# Fitting a minibinder to a nucleotidyl transferase domain

The target, a polymerase nucleotidyl transferase domain-containing protein from unclassified Nitrospinota: MLGSLNQIEEKALDEFKDNLNNIFKNRIKTMLLYGSKARGDYNRTSDIDVFILIEEGGYEVRDQIADMSYDIFLKYEVLISPRVIDINEYEVLNRWQTAFIKNLQRDGIKI

The starting binder, 93 residues long: MEELFEELDEKVKKSKLSPRIKKQLRNLLKMIYVQAENDPELKELYEELSKTVKTDEDLLKFGKIIFRYLRRKYPKEVFIKIRREAIKYFSSR

The target's site combines a helical stretch from Y59 to L74, a strand from L79 to R83, and loop residues such as D47 and E77. All structures and outcomes here are a model's predictions, unchecked by experiment.

Each trial modifies the template, meaning the best design so far. The first template, the starting binder, has no reliable placement on the target.

## R71->L and F79->M

Are R71->L and F79->M harmful or helpful? Very helpful, the model predicts. The binder now docks convincingly, with L71 against target A66 and P82, a small nonpolar patch that plausibly suits leucine better than charged arginine. Binder M79 makes no consistent contact. Both changes enter the template.

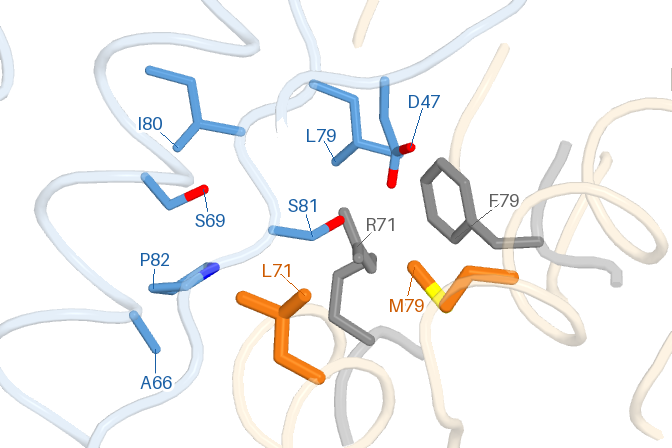
R71->L and F79->M near target A66, L79 and P82, with old side chains gray, new ones orange and target residues blue. In every panel, a dashed line is a polar contact in that particular model; only those that persist from model to model count as bonds in the text.

## R20->Q and L25->M

Is predicted binding diminished with R20->Q and L25->M? No, it is about the same. Binder position 20 trades a salt bridge with target E77 for a hydrogen bond to the target's L74 backbone, perhaps an even exchange. Methionine touches that L74 as leucine does. The template stands.

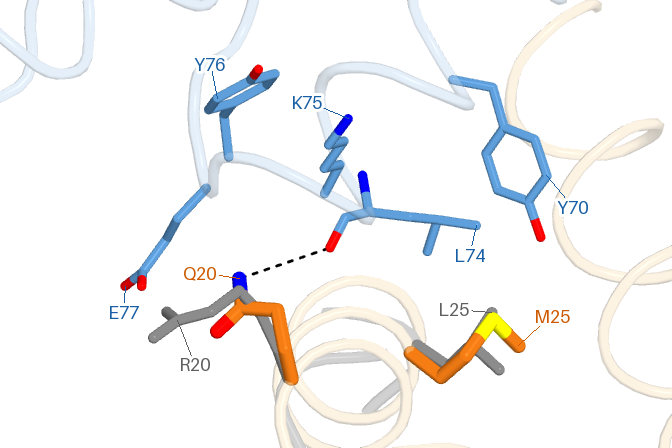
R20->Q and L25->M with target L74, K75 and E77.

## Q24->R and L25->F

True or false: Q24->R with L25->F would outperform the template. False, it is predicted to fall far short. In the template, binder Q24 hydrogen-bonds to the backbone of target F73, and L25 rests on target L74. The variant has no dependable pose, possibly because the larger side chains crowd this helix end. Neither is kept.

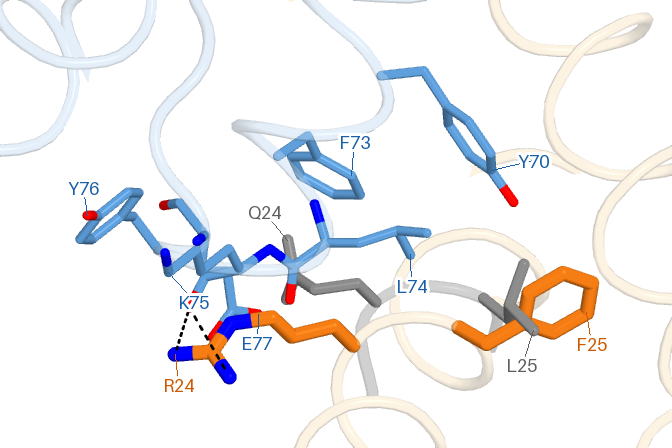
Q24->R and L25->F with target F73, L74 and E77.

## R68->Y

Is binding preserved with R68->Y? No, it is predicted to drop sharply. Binder R68 lies against target D63 and forms a salt bridge with target D67. Tyrosine offers these acids no positive charge, which may be why the docking becomes uncertain. Arginine stays.

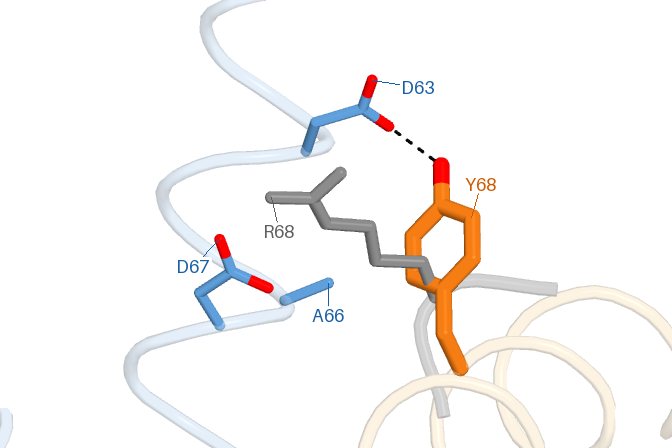
R68->Y with target D63, A66 and D67.

## F67->W

Is the F67->W variant predicted to be the better binder? Yes, it is. Phenylalanine contacts target S69, Y70, F73 and L79. Tryptophan keeps Y70 and L79, reaches S81 and hydrogen-bonds to S69, so its larger ring and NH donor seem to suit this partly polar surface. The pose shifts, and binder S18 gains a hydrogen bond to target E77. W67 joins the template.

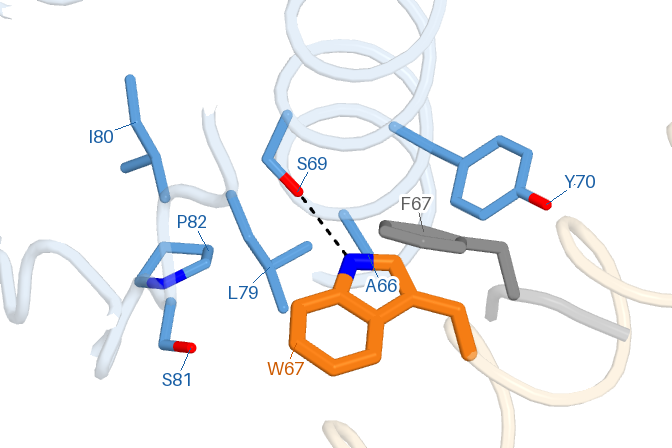
F67->W with target S69, Y70, L79 and S81.

## R68->Q and L71->Y

Is R68->Q with L71->Y an improvement? No, it is a large step backward in the model, leaving no trustworthy pose. Glutamine cannot replace the salt bridge to target D67, and tyrosine may be too bulky for leucine's place on target A66 and P82. Either could be responsible, and both are dropped.

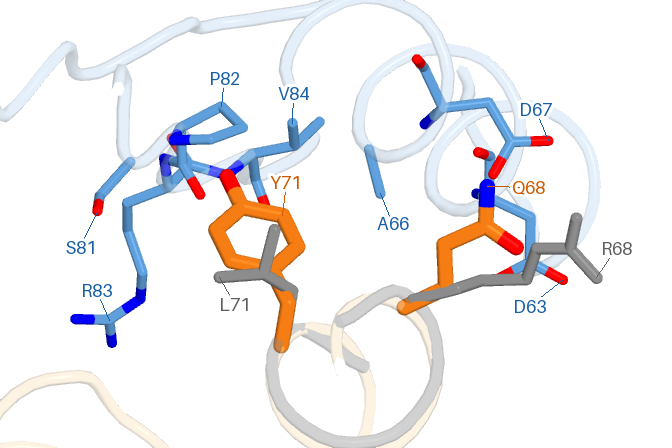
R68->Q and L71->Y laid onto the earlier design's pose, with target D67, A66 and P82.

## M79->F

Is M79->F harmful or helpful? Very harmful, by prediction. Methionine has no regular partner, whereas phenylalanine touches target L79. The binder shifts, and target E77 loses binder S18 and R20 while gaining K23 and Q24. These exchanges do not clearly explain the decline. The template keeps methionine.

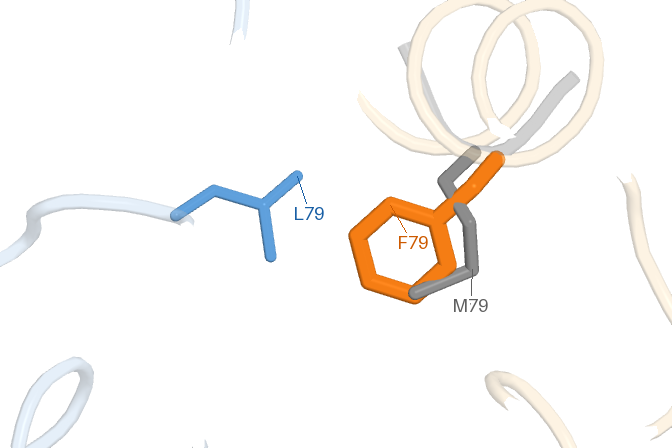
M79->F beside target L79, with the old binder laid onto the new pose.

## K64->Y and R68->Q

Is predicted binding diminished with K64->Y and R68->Q? Yes, greatly. Binder K64 and R68 pair with target D71 and D67 respectively, and K64 also lies along target Y70. With both charges gone, the model cannot place the binder reliably, suggesting that this acidic helix needs basic partners. The template stands.

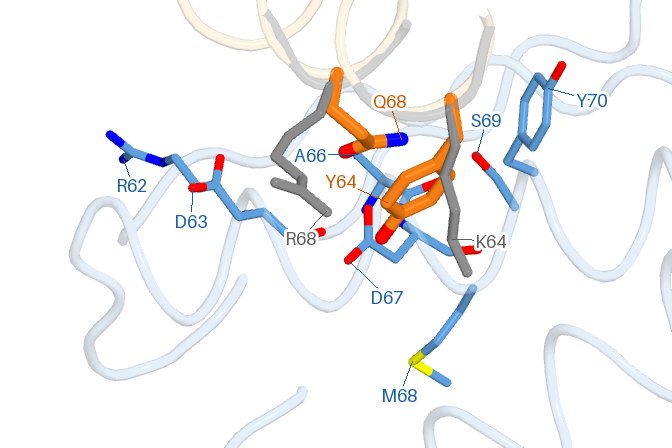
K64->Y and R68->Q laid onto the earlier design's pose, with target D63, D67 and Y70.

## R20->N and K76->T

True or false: R20->N with K76->T would outperform the template. True, according to the model. Asparagine gives up arginine's contact with target F73 but still hydrogen-bonds to target E77. Threonine loses lysine's salt bridges to target D47 and D49 and only grazes target Y34 and R83. The contacts offer no obvious reason for the gain. Both changes carry forward.

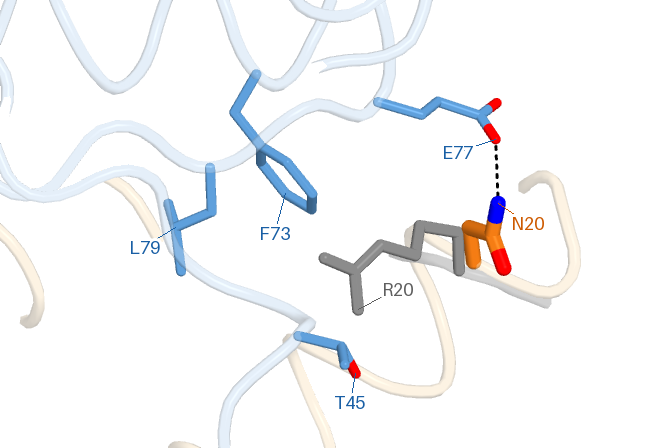
R20->N with target T45, F73, E77 and L79.

## N20->R and L71->R

Is binding preserved with N20->R and L71->R? No, it is predicted to be much reduced. Binder R20 merely brushes target Y76 instead of bonding to E77, and R71 leaves target A66 and P82 for S81. The pose moves, breaking binder K64's salt bridge. Since earlier templates accommodate R20, losing the leucine is the likelier cause. Both changes are discarded.

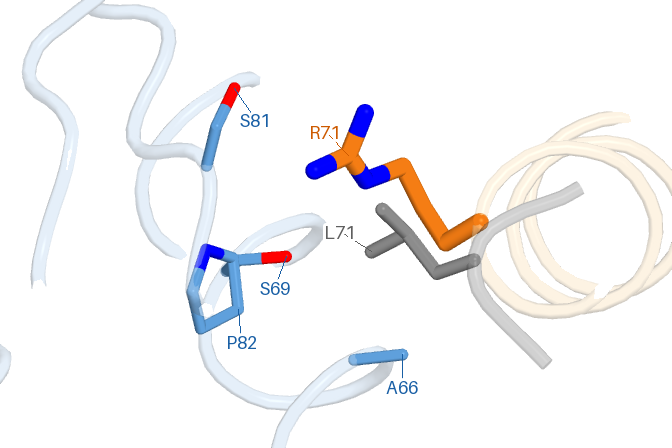
L71->R with target A66, S69, S81 and P82.

## W67->F

Is the W67->F variant predicted to be the better binder? No, it is predicted to be far worse. Phenylalanine picks up target F73 but loses target S81 and the hydrogen bond to S69. As the pose shifts, binder S18 and K64 lose their bonds to target E77 and D71. Tryptophan appears to hold the wider interface in register, and it stays.

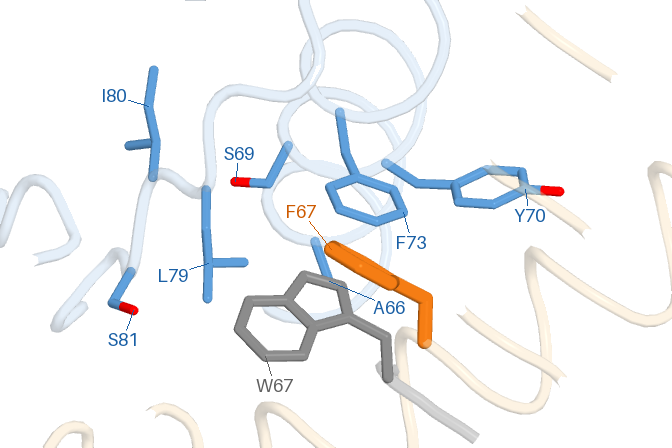
W67->F with target S69, Y70, F73 and S81.

## N20->W and R72->Y

Is N20->W with R72->Y an improvement? No, the model marks a big step backward. Binder W20 touches target E77 without asparagine's hydrogen bond. Binder R72 rests on target Y59 and pairs with D63, while tyrosine finds no lasting partner. Either lost polar interaction could matter, and the template is unchanged.

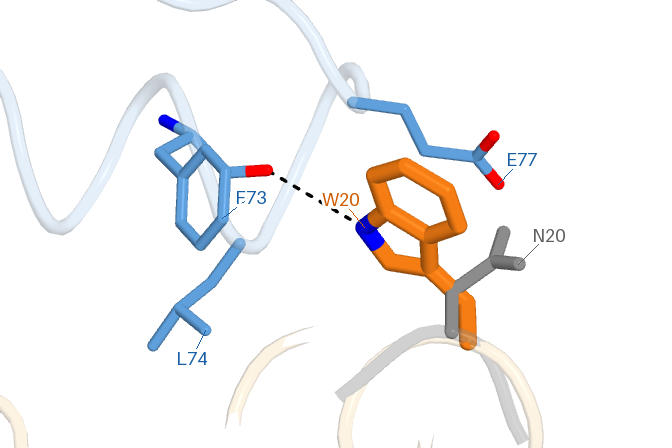
N20->W with target F73, L74 and E77, the old binder laid onto the new pose.

## L60->K and W67->L

Are L60->K and W67->L harmful or helpful? Very harmful, it is predicted, with no credible pose remaining. Binder L60 only skims target Y70 and L74, whereas W67 spans target S69, Y70, L79 and S81. Leucine's smaller size and lack of a hydrogen-bond donor make W67->L the stronger suspect. Neither is retained.

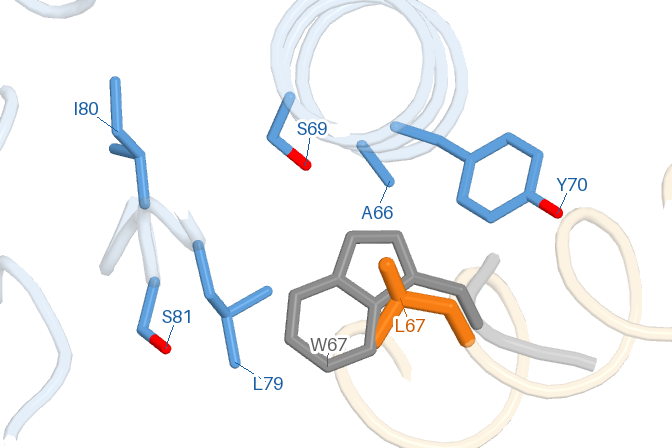
W67->L with target S69, Y70, L79 and S81.

## N20->R and M79->F

Is predicted binding diminished with N20->R and M79->F? No, it is enhanced. Arginine lies against target F73 and E77 in place of asparagine's hydrogen bond, and neither residue at binder position 79 holds a contact. This becomes the template.

It differs from the poorly rated M79->F variant only in having T76 instead of K76, so threonine makes the difference in this background. Here it hydrogen-bonds to target R83, whose positive charge might repel lysine.

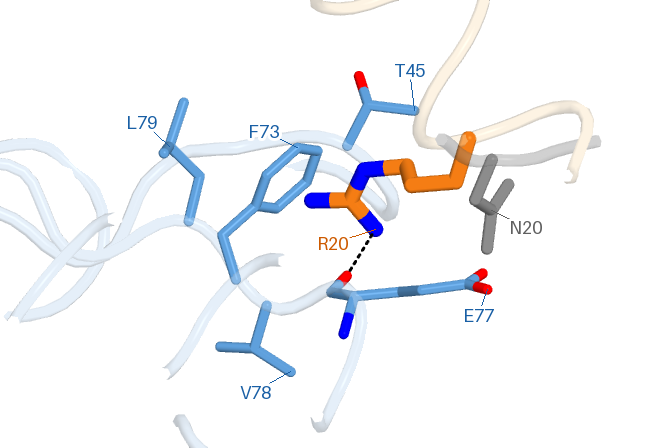
N20->R with target F73, E77 and L79.

## Q24->E and I80->V

True or false: Q24->E with I80->V would outperform the template. False, the prediction is roughly a tie. Glutamate loses glutamine's hydrogen bond to target Y70 but keeps F73 and adds L79, while binder L60 gains a backbone hydrogen bond to that Y70, perhaps compensating. Binder position 80 stays out of steady contact. The template stands.

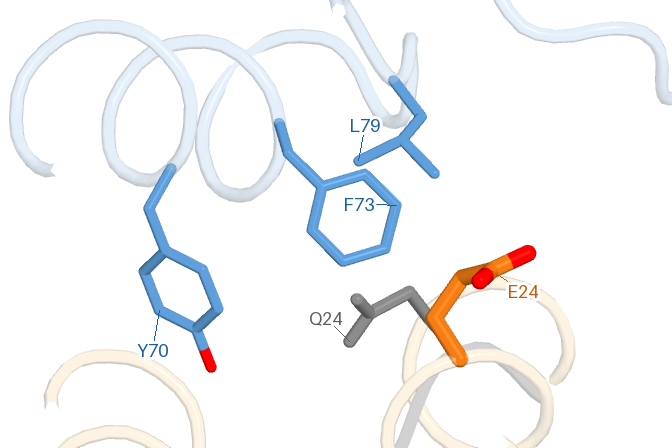
Q24->E with target Y70, F73 and L79.

## W67->L and T76->E

Is binding preserved with W67->L and T76->E? No, it is predicted to fall steeply, and the pose becomes uncertain. Leucine cannot reproduce tryptophan's hydrogen bonds to target S69 and the A66 backbone. Glutamate might pair with target R83 in threonine's place, but its own effect cannot be separated. Both are dropped.

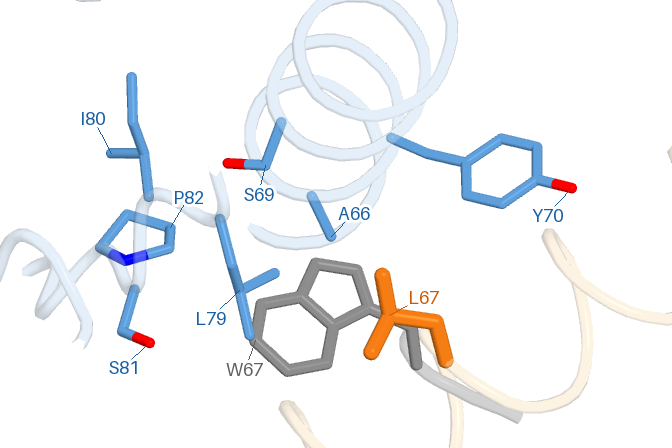
W67->L with target A66, S69, Y70 and L79.

## The resulting design

The best design overall comes from the N20->R and M79->F trial: MEELFEELDEKVKKSKLSPRIKKQLRNLLKMIYVQAENDPELKELYEELSKTVKTDEDLLKFGKIIWRYLLRKYPTEVFIKIRREAIKYFSSR

Positions 20 and 79 are back to their starting residues, leaving F67->W, R71->L and K76->T as the net changes. It has a confidently modelled interface and is predicted to bind far better than the start.

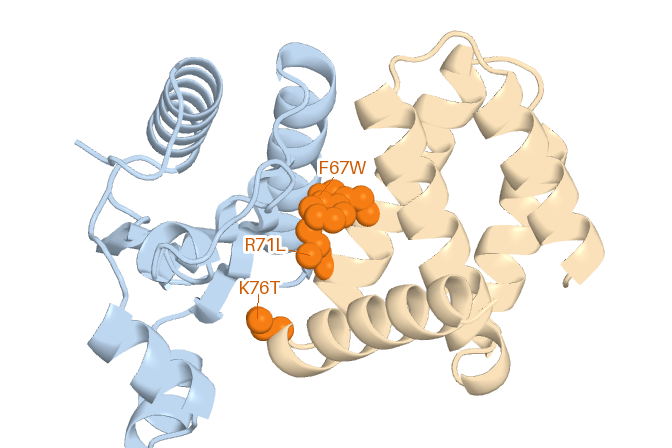
The whole final complex, with the target pale blue, the binder pale orange and side chains that differ from the start as orange spheres.

## What this target wants

The predictions favor an interface centered on the binder's fourth helix. W67 supplies a broad ring and a hydrogen-bond donor between the target's helix and strand, and L71 covers target A66 and P82. Around them, basic K64, R68 and R72 meet target D71, D67 and D63.

At the edges, the predictions favor small, polar T76 beside target R83, and binder R83 pairs with target D47. Binder S18, R20, I21 and Q24 cover the target's Y70, F73 and E77. Position 20 also accepts asparagine or glutamine in the combinations tried, while the preference at 79 depends on context.

The predictions argue against shrinking W67, putting arginine at 71, or removing the positive charges that face the acidic helix. Bulkier residues at 24 and 25 together also fare poorly.